The target is a protein from Gammaproteobacteria annotated as a predicted methyltransferase.

Target sequence: MSFYEDRIFPHVMEWGARPFRRSCAEVMAYAQGRVLEIGVGTGANLRNYPEAVTEVIGIEPSDAMLQIAHERLQQTKSAFRWELQQADARSLPFETASFDTVVAILVFCTIPDPERAAAEAFRALKPGGRLVFFEHVVSPDSGLARWQHRINPTWRKLACGCEINRDTRSLFERAGFRFENIKAWQHPKIVSIAASVIAGVGVRP

Starting minibinder sequence: QPNLSIKNLEDIAQLAIITFESVIRYEMRHYGGDDLSADEIREEIVDDALREARKAGFDQYDAQHLREVYTEVFINN

Structure prediction before any mutation:
Amino acid sequence: MSFYEDRIFPHVMEWGARPFRRSCAEVMAYAQGRVLEIGVGTGANLRNYPEAVTEVIGIEPSDAMLQIAHERLQQTKSAFRWELQQADARSLPFETASFDTVVAILVFCTIPDPERAAAEAFRALKPGGRLVFFEHVVSPDSGLARWQHRINPTWRKLACGCEINRDTRSLFERAGFRFENIKAWQHPKIVSIAASVIAGVGVRP
Amino acid sequence: QPNLSIKNLEDIAQLAIITFESVIRYEMRHYGGDDLSADEIREEIVDDALREARKAGFDQYDAQHLREVYTEVFINN
């Protein structure tokens, strides 16, 4: 689309997520087996997978980001098999119950029609399979939530579609996930309107 | 198509982050409006971004470089 979106923003996204790196690595330690990573982006999280992971399928709608991720993976040694493909999370090109783990890191803020994407993630998981997630969310503090709603149009423009004010916890619950664990906090070293996050593990029963 | 005199992509990306943050700070500080024109708003954001760029070690770039980055991040996006 724009020069900003195609050439600049992939790097903005990676650098802007740096304060989350430790927390993302901690939650990704729950991943196991055959993994689907929704919104692989530039591949910045691929280094976080534990030894229990045998295969990673990464999907990303942006060809520009996939190109970066592919170059990154070719330049590093991975203990897991990997494949990257362009795909829409709202209509996954995978059979029901195909994955042990679905990983979603800072992606459900951006997907249009996130209800459909959550339903697809649920469908793609085996019974007993895990959704491993880390996401921006609307704040439980009403004052900060009002600021998030006010700033969201500007944020969405600058962050190439990311909406800072989504209730992704409720979204995952409506899709049928049962939380094995979930934490919510105001992350340090992030501008206040973007600092409300959730992380954890949901299970397809 | 981009009007950027900066050639280093890594520098452009870091300045874009700085500018992104300056836009957000401006919006939160001035919610409810002000009497400033679009040009005056841009200059306040650019001045803020330039101050942050200096803190980050970008002494080689001036306000005009930051205006170009602002235009790509906020106007042309």

All structures and binding outcomes below come from computation, not measurement.

## Mutant 1

I12A shortens Ile12 in binder helix 1, which rests against target Ile8. The prediction counts this edit as a gain for binding, and the mutant becomes the working design. Ala12 still reaches target Ile8, while binder Leu9 gains target Phe3 and Arg7, and binder Glu10 gains target His11. Some contacts farther along the helix are lost. The helix may settle differently, but the local contact does not explain the gain.

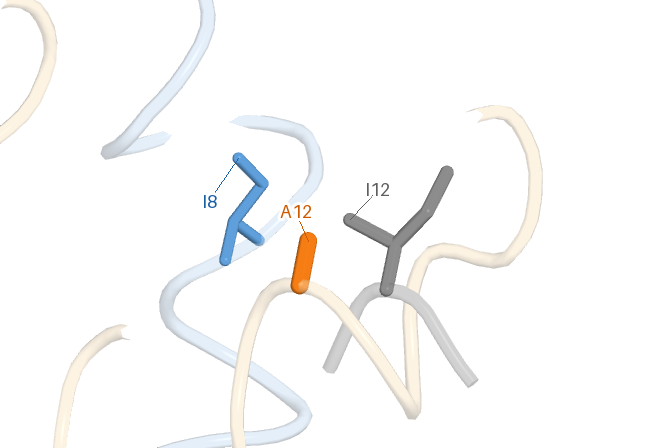
I12A beside target Ile8, with the old side chain in gray, the new one in orange and the target in blue. In every panel, a dashed line is a polar contact in that particular model; the text counts only contacts that most of the models share.

## Mutant 2

Y31G removes a binder loop side chain that lies against target Trp147 and Arg150. With this edit, the binder is predicted to grip the target about as well as before, and the working design is unchanged. Gly31 only grazes target Arg150, suggesting that the aromatic ring is dispensable.

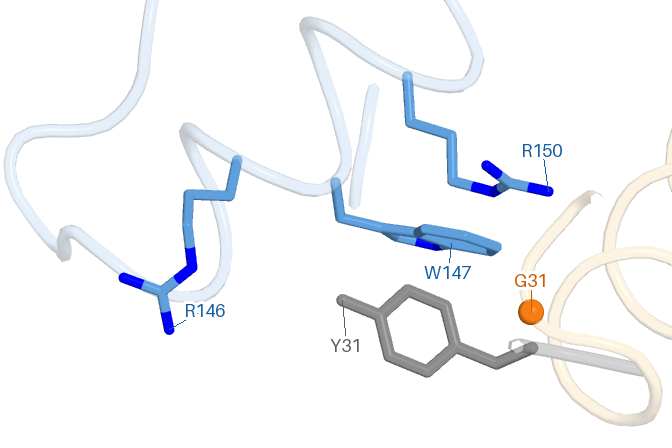
Y31G with target Arg146, Trp147 and Arg150.

## Mutant 3

A13S adds a hydroxyl to binder Ala13, which faces target His11 and Val12 from helix 1. Relative to the working design, predicted affinity is neither raised nor lowered, and the edit is not kept. Ser13 retains target His11 but loses Val12, with mixed gains and losses elsewhere. Serine is probably small enough to be accommodated.

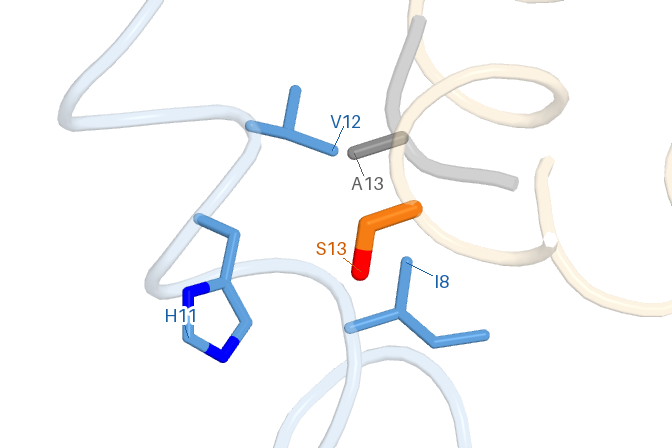
A13S with target Ile8, His11 and Val12.

## Mutant 4

Q14W+V23T+I24M alters helix 1, where binder Gln14, Val23 and Ile24 touch target Trp15, Thr154 and Ile151, respectively. The combination is computed to be neutral for binding and is set aside. Each new residue keeps its predecessor's partner, and the flexible Met24 also reaches target Val191 and Ile193. The added hydrophobic contact brings no net benefit, although opposing effects could be hidden within the set.

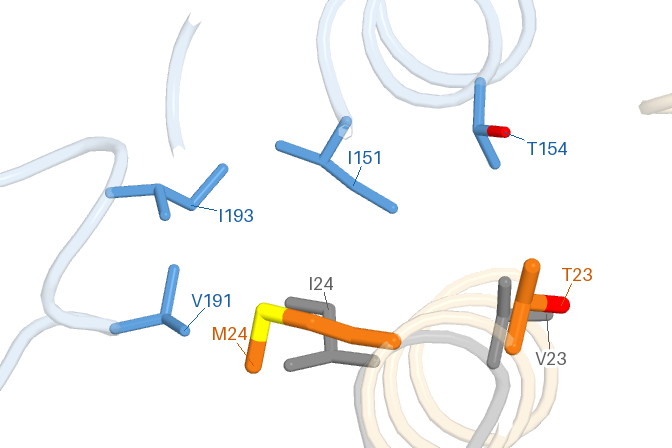
I24M and V23T with target Ile151, Thr154, Val191 and Ile193.

## Mutant 5

E10L+V73E replaces binder Glu10, which touches target His11, and Val73 in helix 3, which meets target Tyr4 and Leu158. With these edits, the modelled grip is far weaker, and neither is retained. Neither new residue holds a stable target contact, and binder Phe20 loses target Ile151 and Thr154. A carboxylate plausibly suits the nonpolar surroundings of position 73 poorly, but its effect cannot be separated from that of E10L.

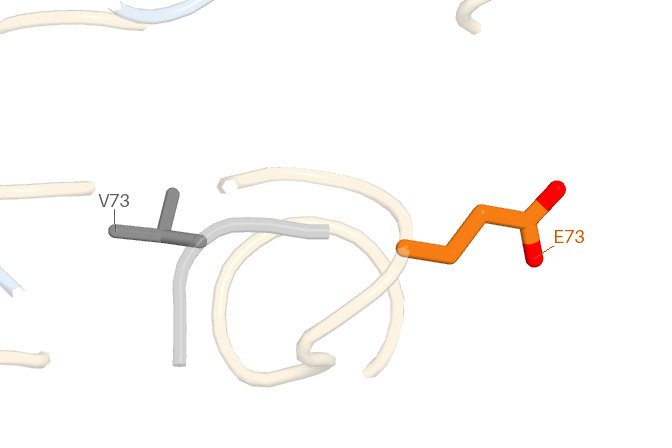
V73E, with the old binder laid onto the new pose and no target residue near enough to be drawn.

## Mutant 6

Y31R+F74L changes binder Tyr31, next to target Trp147 and Arg150, and Phe74 in helix 3, next to target Thr154 and Leu158. Predicted affinity falls below that of the working design, which is kept. Arg31 brings a positive charge close to target Arg150. Leu74 gives up the former partners for contact and a backbone hydrogen bond with target Lys157. Charge repulsion and lost aromatic packing could each contribute.

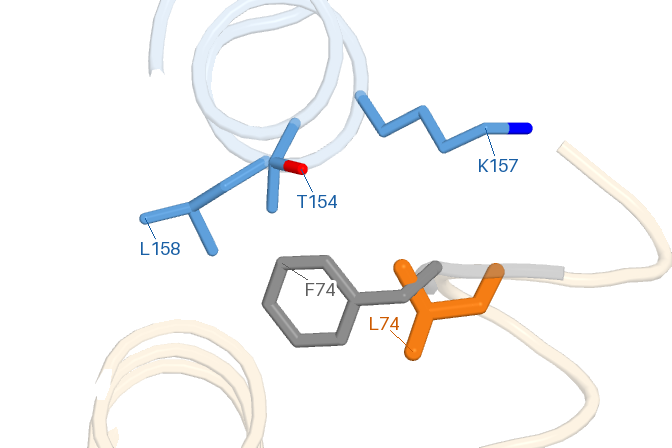
F74L with target Thr154, Lys157 and Leu158.

## Mutant 7

A13W+Y31N+N77K replaces binder Ala13, beside target His11 and Val12; binder Tyr31, beside target Trp147 and Arg150; and the binder's terminal Asn77, hydrogen-bonded to target Ser2 and Lys157. The set rates as a large predicted loss for binding and is dropped. Trp13 keeps only target His11, and Asn31 only target Trp147. Lys77 meets target Tyr4 and still bonds to the Lys157 backbone, but loses Ser2. Crowding by tryptophan is one possible cause, though no edit is isolated.

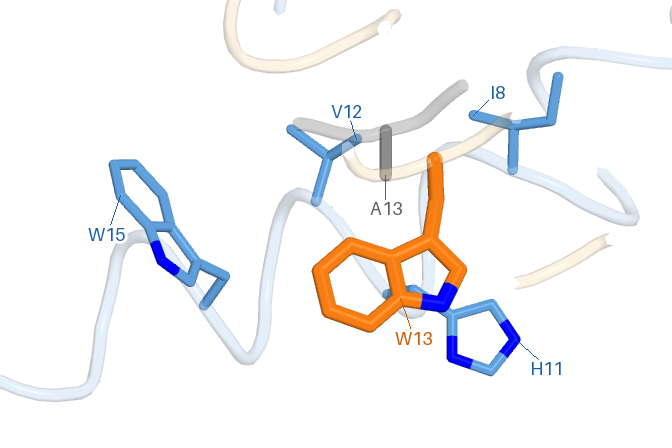
A13W with target Ile8, His11, Val12 and Trp15.

## Mutant 8

L9S substitutes serine for Leu9 in binder helix 1, which leans on target Phe3 and Arg7. With L9S, the binder is expected to hold the target less well, so leucine stays. Ser9 has no lasting target contact, binder Glu10 leaves target His11, and the salt bridge from binder Glu27 to target Arg150 disappears. Leucine's nonpolar bulk probably helps seat this end of the helix.

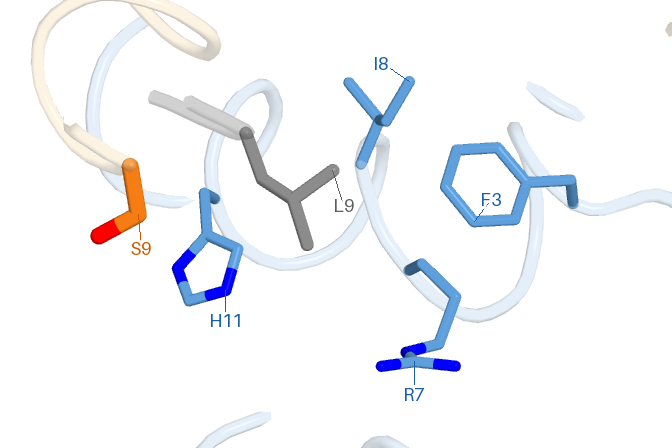
L9S with target Phe3, Arg7, Ile8 and His11.

## Mutant 9

A13I+E72Q changes binder Ala13, against target His11 and Val12, and Glu72 in helix 3, which only brushes target Phe3 and Tyr4. Compared with the working design, computed affinity is greatly lowered, and the pair is discarded. Ile13 touches target Ile8 and His11, while Gln72 remains peripheral. Binder Leu9 and Glu10 lose their partners, as in mutant 7. This suggests that bulk at position 13 displaces the helix, although E72Q may contribute.

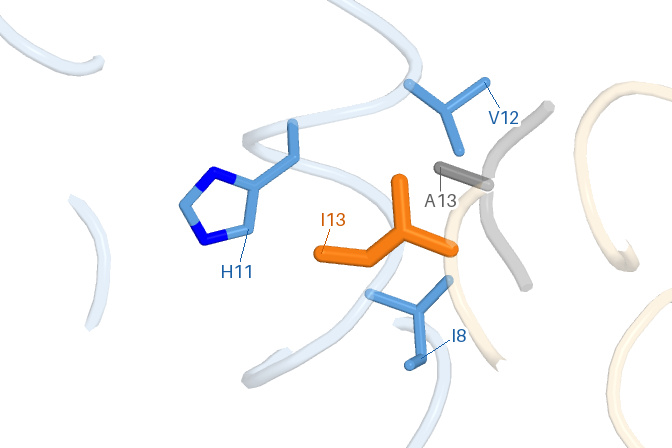
A13I with target Ile8, His11 and Val12.

## Mutant 10

V73W enlarges binder Val73, which sits against target Tyr4 and Leu158. The prediction marks this as a major setback for binding, and valine is retained. Trp73 contacts target Tyr4 and Ile8 but not Leu158. Among other shifts, binder Ala12 loses target Ile8 and binder Phe20 loses target Ile151. The indole appears too large to fit without disturbing the packing of helix 1.

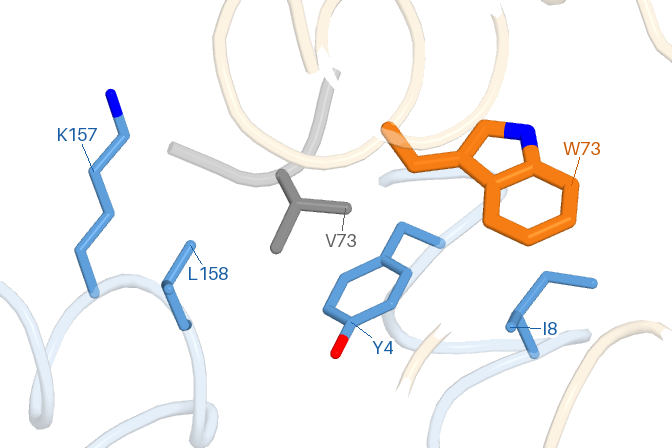
V73W with target Tyr4, Ile8, Lys157 and Leu158.

## Mutant 11

A12L+Q60E alters binder Ala12, which touches target Ile8, and Gln60, a loop residue without a persistent target partner. With both edits, the predicted grip is about the same, and the working design stands. Leu12 still meets target Ile8, Glu60 stays unengaged, and binder Leu9 trades target Phe3 and Arg7 for His11. Position 12 seems to tolerate aliphatic side chains of different sizes.

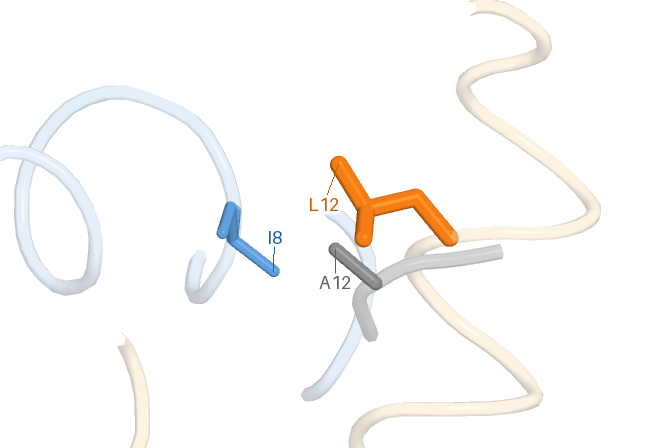
A12L with target Ile8.

## Mutant 12

F20Y adds a hydroxyl to Phe20 in binder helix 1, whose ring nestles among target Ile151, Thr154, Trp155, Leu158 and Ile193. Predicted affinity drops far below that of the working design, and the edit is rejected. Tyr20 loses both target isoleucines while keeping the other partners. The likely cause is that this largely hydrophobic pocket accommodates a polar hydroxyl poorly.

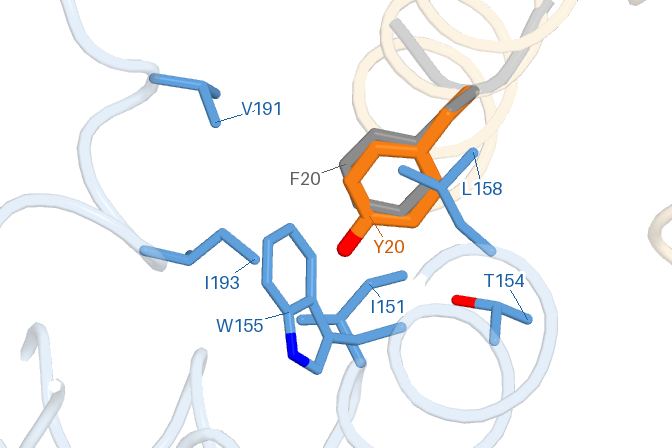
F20Y with target Ile151, Thr154, Trp155, Leu158, Val191 and Ile193.

## Mutant 13

I24V+Y31A+N76D changes binder Ile24, on target Ile151; binder Tyr31, on target Trp147 and Arg150; and Asn76 in helix 3, which has no stable target contact. The combination is a predicted win for binding and becomes the working design. Val24 keeps target Ile151, Ala31 keeps target Trp147, and Asp76 gains no partner. Smaller side chains or the added negative charge might help, but the contacts neither explain the gain nor single out an edit.

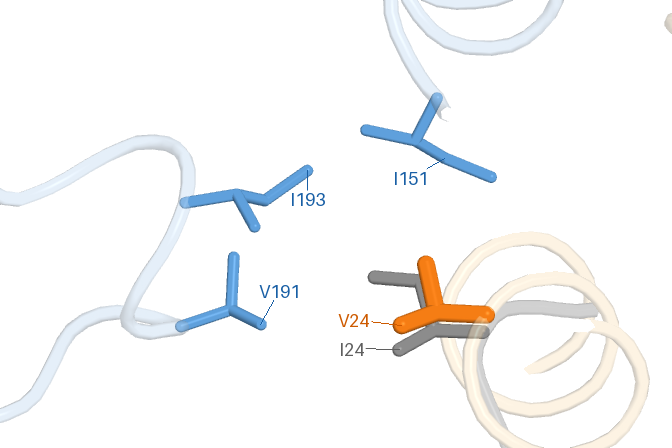
I24V with target Ile151, Val191 and Ile193.

## Mutant 14

V24Y puts an aromatic ring in place of binder Val24, which touches target Ile151. With this edit, the binder is modelled to grip far worse, and Val24 stays. No reliable bound arrangement emerges, so new contacts cannot be assigned. Because valine, isoleucine and methionine are all accommodated here, tyrosine is probably too bulky and rigid, or too polar.

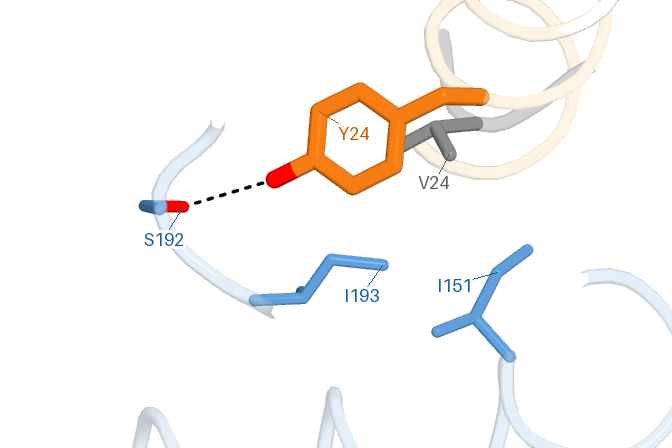
V24Y with target Ile151, Ser192 and Ile193.

## Mutant 15

E10D shortens binder Glu10, which lies against target His11. Expected affinity is level with that of the working design, and the edit is not carried forward. Asp10 instead contacts target Trp15 and forms a hydrogen bond with it. One interaction seems to compensate for the other.

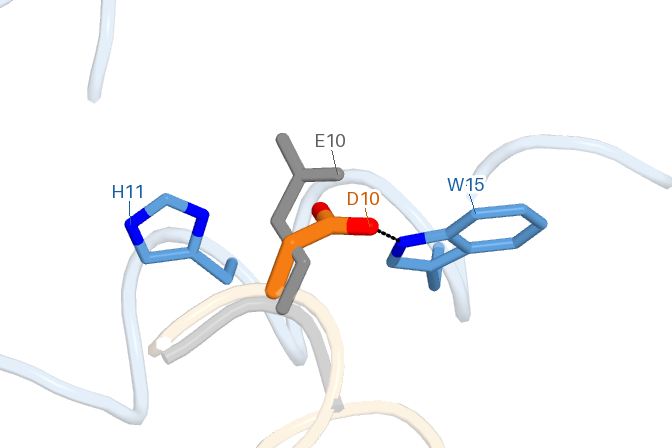
E10D with target His11 and Trp15.

## Mutant 16

A12I+V23I enlarges binder Ala12 and Val23, which touch target Ile8 and Thr154, respectively. The pair counts as a predicted improvement in binding and is adopted. Both isoleucines keep the same partners, while binder Asn77 loses its hydrogen bond to target Ser2. Fuller nonpolar packing may be responsible. Since A12I reverses the favorable edit of mutant 1, V23I is a plausible contributor, but the background has changed and neither edit is tested alone in it.

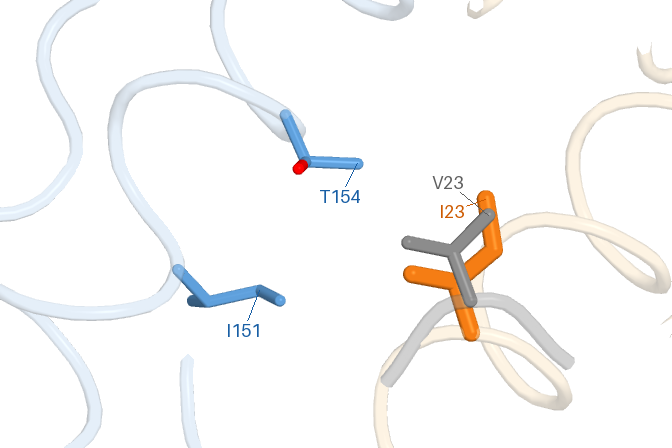
V23I with target Ile151 and Thr154.

## Final design and target preferences

Mutant 16 is the best of the series and is predicted to bind far better than the start, from which it differs by V23I+I24V+Y31A+N76D.

Final sequence: QPNLSIKNLEDIAQLAIITFESIVRYEMRHAGGDDLSADEIREEIVDDALREARKAGFDQYDAQHLREVYTEVFIDN

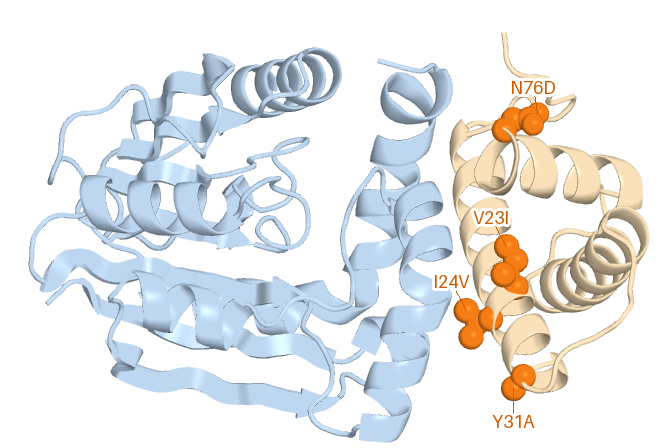
The final complex, with the target in pale blue, the binder in pale orange and side chains that differ from the start as orange spheres.

The predictions favor a largely hydrophobic face on binder helix 1. Its center is Phe20, set among target Ile151, Thr154, Trp155, Leu158 and Ile193. Toward one end, they favor leucine at binder position 9 against target Phe3, Arg7 and His11, an aliphatic residue at 12 and a small one at 13. Toward the other, aliphatic residues at 23 and 24 cover target Thr154 and Ile151. Binder Ile17, against target Val12 and Trp15, and binder Glu27, paired with target Arg150, also form part of the interface but are never varied.

In helix 3, the predictions favor compact Val73 beside target Tyr4 and, less certainly, Phe74 beside target Thr154 and Leu158, followed by the terminal Asn77 bonded to target Lys157. Binder position 31 needs no large side chain, and position 10 accepts either acidic residue. Single edits argue against serine at 9, tyrosine at 20 or 24, and tryptophan at 73. Combined edits suggest also avoiding bulk at 13, a negative charge at 73 and a positive charge at 31 next to target Arg150.